# Shaping a minibinder, side chain by side chain

Our target was the anaerobic ribonucleoside-triphosphate reductase-activating protein from Actinomycetes.

Target sequence: MRIAGVEPESVVDGPGVRFTVFAQGCALQCAGCQNPSSWDPCAGRSVPVGELTTQMDDAVLATGLTLSGGEASQQPAACAELAAHAHRIGWDVWCWSGHTVEALLRRARREADLAGMLEQVDVLVDGPFVLRRRSLTVPWRGSSNQRLIDMPATLAAGRAVEWRGSPEPEPSGSGGRAHGDWWA

Starting binder: MDIRKQKAMHRLYQARSYFTPEQVEQIREFVRNTEGPSEEEIDSFLSSLGIKDPELIEFLRELFIAYLN

This is the structural model for those sequences.
């Protein structure tokens, strides 16, 4: 899998502590071929999926996998393998996509690897970031047009079903506080 | 990097397509290296980026006030 990076203990990429994989490359039809950009789809590094699953096994504080970065749906087979491993170790799977779930479902009808990936996602944060709709107050979303999608319910219904889990407040304190001060 | 700076970086990452790669790196460096900037320090930095879109400047100003100031 080509990645921009890994954050083994993120508190900002979904509920609880997340093992976050940042996929490298984004093709949200923002014509990357015409843009003079250093964050080129050819940037980042290629990492075997088995190395990433080993790092997941070693991330003892994490309780979930987050697939983020450029566009995880551009590497659906690798993302499906990571997500399947997450479920084997008792984790849930959150995924960010700049596409709507409707667009992803249309693609999945013709792209078997993407269909397999979507079957492994528990919650999808869908839709593009839209500057004029930006919000600092909606959980997990950058702009108010984005949604939290219950992927199993959506696949079962054949239409978008919003995730109805408890709203997770973003952590208000600093990560990595000293242990003794909390419960001494 | 503290949690407030991590949140700022997450927001920058979501909006990265609105910036040149050079602008992204300048903003990342400001977030990493700056503690409790005044509004004047924020506005001085924003003017140095060469951004013409007032809404994009306002986004960054909101971000820096919320997470750095």
């Amino acid at each position: 899998m080509r990645i921009a990076g890994v954050e083994p203990e993120s508190v900002v990429d979904g509920p609880g502590v997340r093992f976050t994989v940042f996929a490298q490359g984004c093709a949200l039809q923002c014509a990357g071929c015409q843009n003079p950009s250093s964050w080129d789809p050819c940037a980042g590094r290629s990492v075997p999926v088995g190395e990433l699953t080993t790092q997941m096994d070693d991330a003892v504080l994490a309780t979930g996998l987050t697939l983020s970065g450029g566009e995880a749906s551009q590497q659906p087979a690798a993302c499906a393998e990571l997500a399947a491993h997450a479920h084997r170790i008792g984790w849930d799977v959150w995924c960010w996509s700049g596409h709507t779930v409707e667009a992803l479902l249309r693609r999945a009808r013709r792209e078997a690897d993407l269909a397999g990936m979507l079957e492994q996602v528990d919650v999808l944060v869908d839709g593009p970031f839209v500057l004029r709709r930006r919000s600092l107050t909606v959980p997990w979303r950058g702009s108010s047009n984005q949604r939290l999608i219950d992927m199993p319910a959506t696949l079962a219904a054949g239409r978008a079903v919003e995730w109805r889990g408890s709203p997770e407040p973003e952590p208000s304190g600093s990560g990595g506080r000293a242990h003794g001060d909390w419960w001494a | 990097m503290d949690i407030r700076k991590q949140k700022a970086m997450h927001r920058l990452y979501q909006a990265r397509s609105y910036f040149t790669p050079e602008q992204v790196e300048q903003i990342r460096e400001f977030v990493r290296n700056t503690e409790g900037p005044s509004e004047e320090e924020i506005d001085s930095f924003l003017s140095s980026l060469g951004i013409k879109d007032p809404e994009l400047i306002e986004f960054l100003r909101e971000l820096f006030i919320a997470y750095l100031n």

All the structures and outcomes here were computed rather than measured, and real binding may differ.

## Helix 4 and the loop after helix 1

Let's begin with Phe19→Tyr and Leu56→Lys. Set against the starting design, this variant was predicted to be a stronger binder. In the binder's loop, Phe19 had no lasting partner, while tyrosine, with its added hydroxyl, grazed the target's Gln34. On helix 4, Lys56 lay against the target's Leu131 as leucine had, presumably using its hydrocarbon stem. The binder's Lys7 lost its salt bridge to the target's Glu170, so the contacts hardly explained the gain. Both mutations were kept, giving us our current lead.

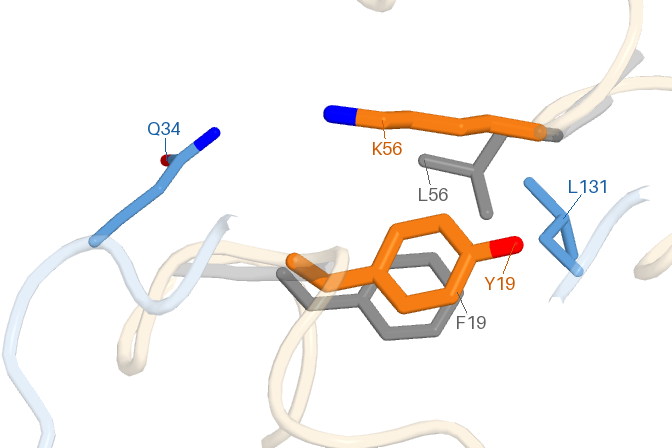
Leu56→Lys and Phe19→Tyr, with old side chains in gray, new ones in orange, and the target's Gln34 and Leu131 in blue. Only one of the repeated predictions is pictured each time, with dashes for its possible hydrogen bonds; a bond that most other predictions lack is treated as absent in the text.

With Glu55→Arg and Glu62→Lys, predicted engagement of the target fell far below that of the current lead. Both helix 4 glutamates had formed salt bridges with the target's Arg134. The variant could not be placed reliably, but positive charges facing an arginine plausibly turned attraction into repulsion. The glutamates stayed.

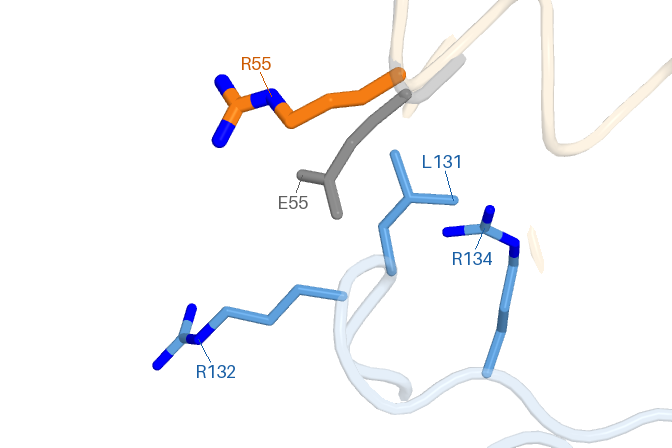
Glu55→Arg laid onto the earlier design's pose, beside the target's Leu131, Arg132 and Arg134.

## Charged side chains on helices 1 and 4

Once Lys7→Arg and Pro21→Ala were introduced, modelled binding became neither tighter nor weaker. On helix 1, Lys7 had only brushed the target's Val12 and Pro171, whereas arginine made a salt bridge with its Glu170. On helix 2, proline had rested against the target's Asn35 and Trp39, and alanine met Ser37 instead. Perhaps a gain offset a loss; neither mutation was kept.

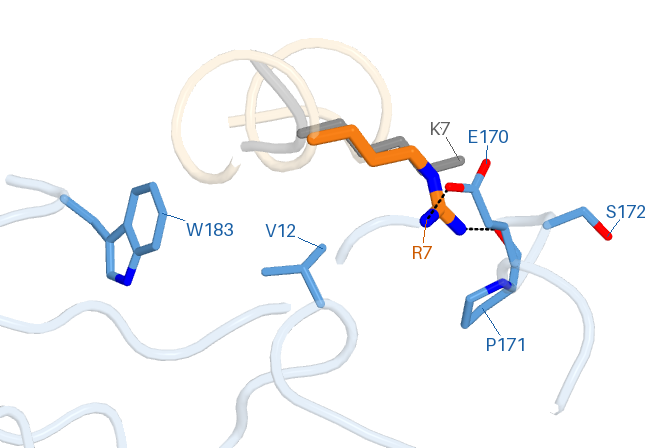
Lys7→Arg among target residues including Val12, Glu170 and Pro171.

In silico, the affinity of the Arg11→Ala and Arg16→Thr variant declined relative to the current lead. Both helix 1 arginines had hydrogen-bonded to the target's backbone, Arg11 at Leu136 and Arg141, and Arg16 at Gly69. Alanine only skimmed Leu136, threonine found no consistent partner, and the binder shifted. The short side chains probably lacked the reach for those bonds, and the pair was dropped.

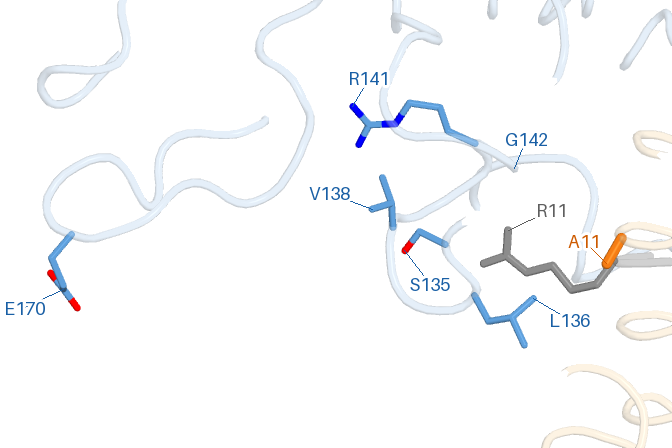
Arg11→Ala with target residues including Ser135, Leu136, Val138 and Arg141.

According to the prediction, Glu55→Arg with Leu63→Val made the binder far worse at holding the target. On helix 4, Glu55 had leaned on the target's Leu131 and Arg132 and paired with its Arg134, while Leu63 just reached its Leu136. No dependable pose emerged, and the variant was set aside. Both variants carrying Arg55 had now fared badly, which suggested charge repulsion, although that mutation was never tested alone.

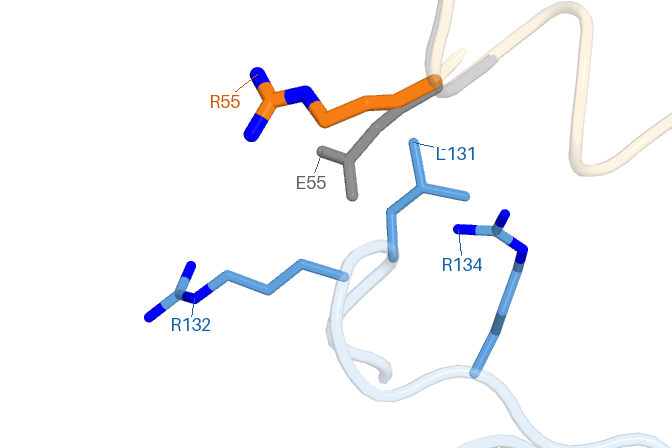
Glu55→Arg superimposed on the earlier design's pose, with the target's Leu131, Arg132 and Arg134.

## Around the target's Val12

The His10→Gln and Tyr67→Phe variant outperformed the current lead in predicted binding. On helix 1, Gln10 stayed against the target's Val12 but gave up histidine's hydrogen bond to Asp13. On helix 4, Phe67 covered the target's Leu136 as tyrosine had, a nonpolar contact that needs no hydroxyl. The binder's Arg11 and Gln14 gained hydrogen bonds to the target's backbone at Val138 and Gly142, respectively, so helix 1 may have settled more snugly. We can't divide the credit, and both mutations went forward.

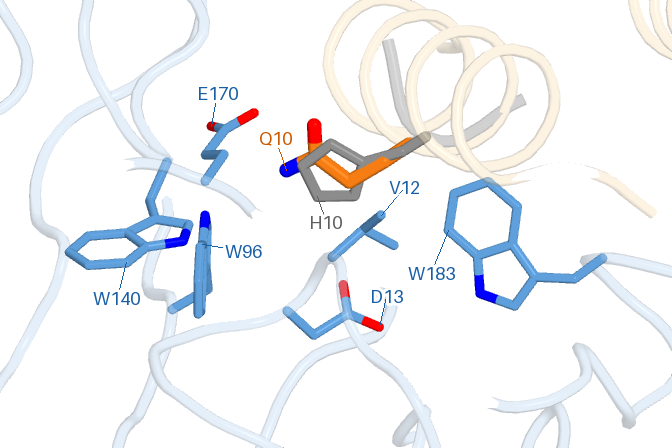
His10→Gln near target residues including Val12, Asp13, Trp96 and Trp183.

The Gln6→Leu variant, set against that new lead, was expected to be a stronger binder. Glutamine, on helix 1, had nestled against the target's Val12 and Ala178; leucine made only light contact with its Val11, Val12 and Trp183. Meanwhile, the binder's Lys7 regained its salt bridge to the target's Glu170. Leucine may have suited these greasy surroundings better, though such faint contacts offered only a partial explanation. Leu6 joined the current lead.

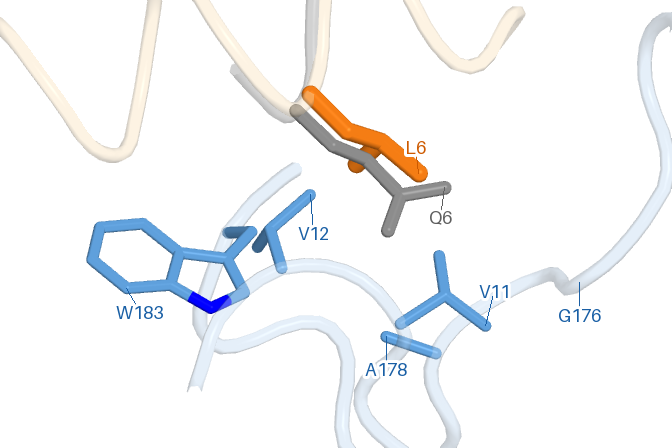
Gln6→Leu alongside the target's Val11, Val12, Gly176, Ala178 and Trp183.

## Helix 1 and its adjoining loop

With Tyr19→Asp and Lys56→Ile, computed engagement of the target was greatly reduced relative to the current lead. The binder's Tyr19 had grazed the target's Gln34 and Asn35, and Lys56 had grazed Gln34 and Leu131. Trading a ring for a small acid might have unsettled the loop, but these slight contacts didn't account for the drop, and the variant had no trustworthy pose. It was discarded.

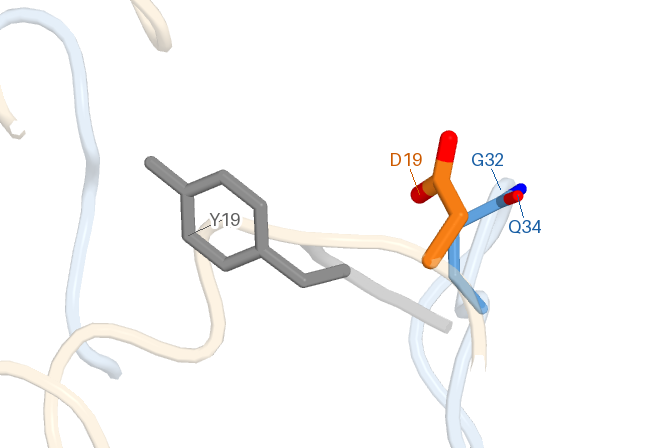
Tyr19→Asp laid onto the earlier design's pose, near the target's Gly32 and Gln34.

Once Arg16→Met was introduced, the design became a much weaker binder in the model. Methionine rested on the target's Trp39, but its side chain could not donate arginine's hydrogen bond to the backbone of Gly69. The binder shifted, and its Lys7 parted from the target's Glu170. Here a single mutation was responsible, which suggested that the Gly69 bond helped position helix 1. Arg16 stayed.

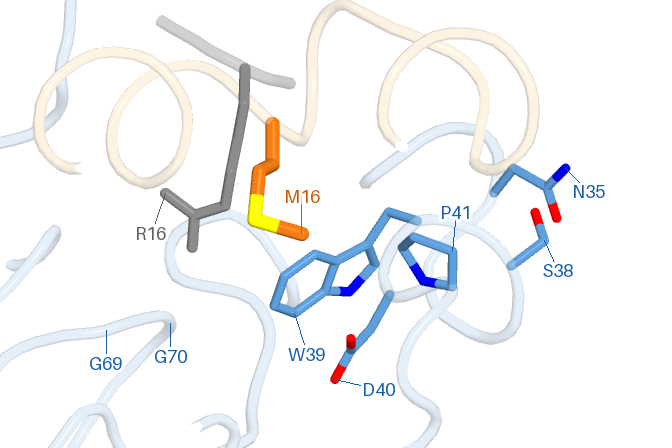
Arg16→Met amid target residues including Trp39, Gly69 and Gly70.

In silico, the affinity of the Tyr19→Lys and Arg28→Lys variant fell steeply from that of the current lead. Like Tyr19 in the loop, Arg28 on helix 2 had made only glancing contact, in its case with the target's Trp182, Trp183 and Ala184. The variant's placement was uncertain, and the old contacts left the loss unexplained. Neither mutation was retained.

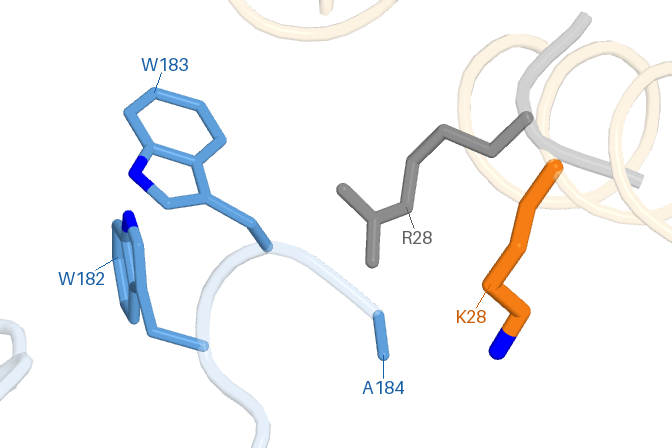
Arg28→Lys superimposed on the earlier design's pose, beside the target's Trp182, Trp183 and Ala184.

According to the prediction, Gln10→His with Tyr19→Phe left the binder much worse at holding the target. Both mutations restored starting residues. His10 lay against the target's Trp96 and Trp183, where glutamine had met Val12 and Trp183, and Phe19 still brushed the target's Gln34. The binder moved, breaking its Lys7 salt bridge. At least one of Gln10 and Tyr19 evidently mattered, and the current lead kept both.

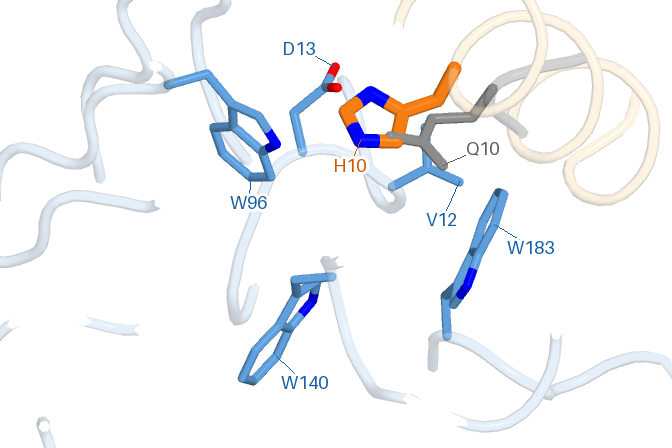
Gln10→His with the target's Val12, Asp13, Trp96, Trp140 and Trp183.

The Arg11→Gln and Tyr19→Lys variant underperformed the current lead by a wide margin in predicted binding. The binder's Arg11 had lain across the target's Leu136 and hydrogen-bonded to its backbone at Ser135, Val138 and Arg141. Glutamine, shorter and neutral, probably could not span that loop. But there was no reliable pose to inspect, and Lys19 had already appeared in a large loss, so the blame remained open. The variant was dropped.

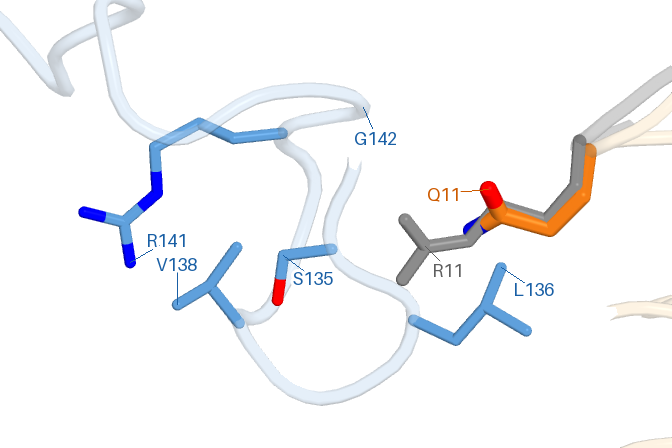
Arg11→Gln laid onto the earlier design's pose, with target residues including Ser135, Leu136, Val138 and Arg141.

## Around the target's Phe129 and Leu131

The Phe59→Asn and Leu63→Phe variant, set against the current lead, was predicted to be a far weaker binder. On helix 4, Phe59 had pressed against the target's Leu131 and Arg134, while Leu63 skimmed its Leu136. A small amide would offer less nonpolar surface, and a ring at position 63 might crowd its neighbours. Without a credible pose, both ideas remained guesses, and neither mutation went forward.

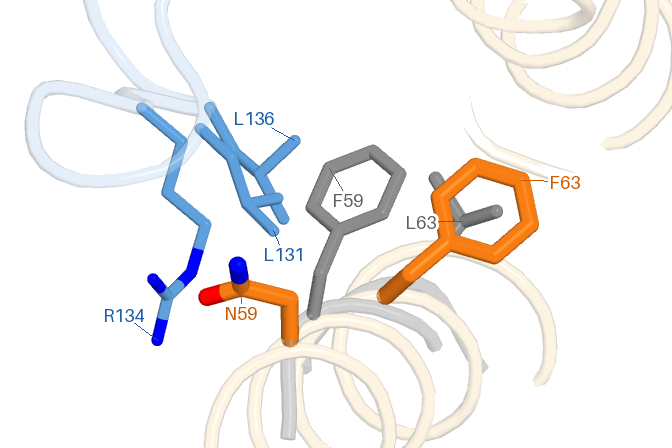
Phe59→Asn and Leu63→Phe overlaid on the earlier design's pose, beside the target's Leu131, Arg134 and Leu136.

With Ser17→Met, modelled engagement of the target was comparable to that of the current lead. This helix 1 position kept its hydrogen bond to the target's Gln34, understandably, since the bond ran from backbone to backbone. Methionine added packing against the target's Cys33 and Phe129, yet the extra contact brought no clear benefit. Serine stayed.

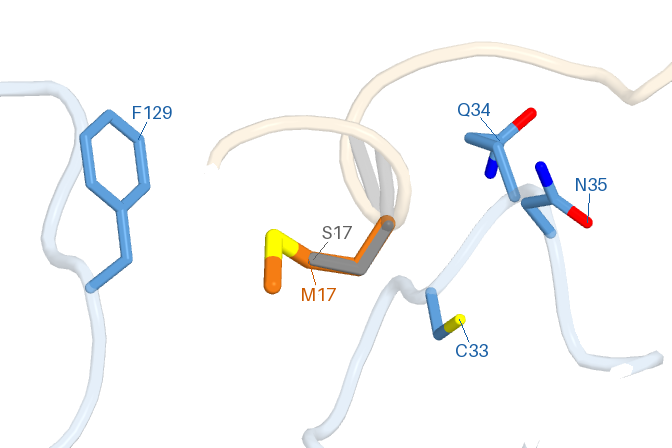
Ser17→Met next to the target's Cys33, Gln34, Asn35 and Phe129.

Once Gln10→Asn and Phe59→Gln were introduced, the design became a much weaker binder in the prediction. Gln10 had sat against the target's Val12 and Trp183, which the shorter asparagine might struggle to reach. The binder also lost its ring beside the target's Leu131 again, pointing toward Phe59 without isolating it. The variant could not be positioned with confidence and was set aside.

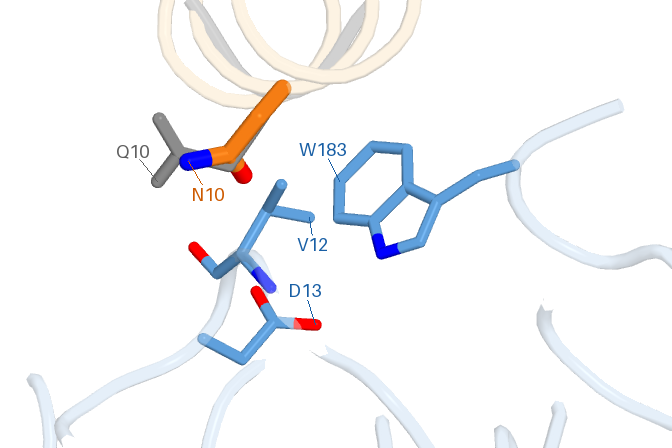
Gln10→Asn laid onto the earlier design's pose, near the target's Val12, Asp13 and Trp183.

## The whole interface

The best design carried Gln6→Leu, His10→Gln, Phe19→Tyr, Leu56→Lys and Tyr67→Phe. It was predicted to bind far better than the starting design, with a confidently modelled interface.

Final binder: MDIRKLKAMQRLYQARSYYTPEQVEQIREFVRNTEGPSEEEIDSFLSSLGIKDPEKIEFLRELFIAFLN

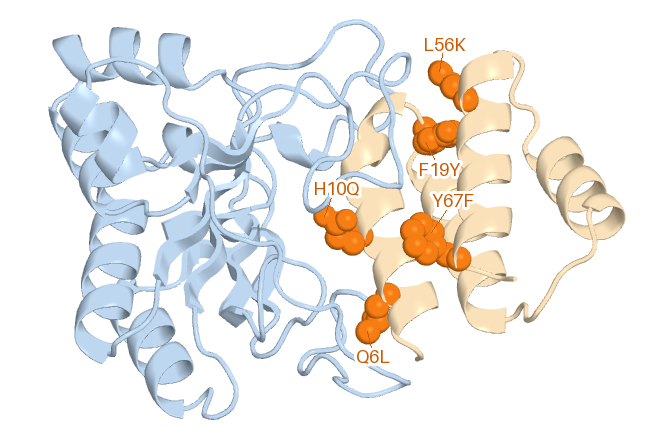
The final complex, with the target in pale blue, the binder in pale orange, and side chains that differ from the start as orange spheres.

So what did this target want? On binder helix 1, the predictions favored long hydrogen-bond donors reaching the target's backbone: Arg16 most clearly, and probably Arg11. Near the target's Val12, they favored nonpolar Leu6 and, less certainly, Gln10. The binder's Tyr13 and Tyr18 supplied aromatic packing but were never varied.

On helix 4, the predictions favored acidic Glu55 and Glu62 facing the target's Arg134, with rings at positions 59 and 67 against its Leu131 and Leu136. Tyrosine also seemed preferred at binder position 19, despite its light contact. All of that evidence came from paired mutations.

The changes to avoid, by these predictions, were positive charges opposite the target's Arg134, polar amides in place of the binder's Phe59, and replacement of its Tyr19 or backbone-binding arginines.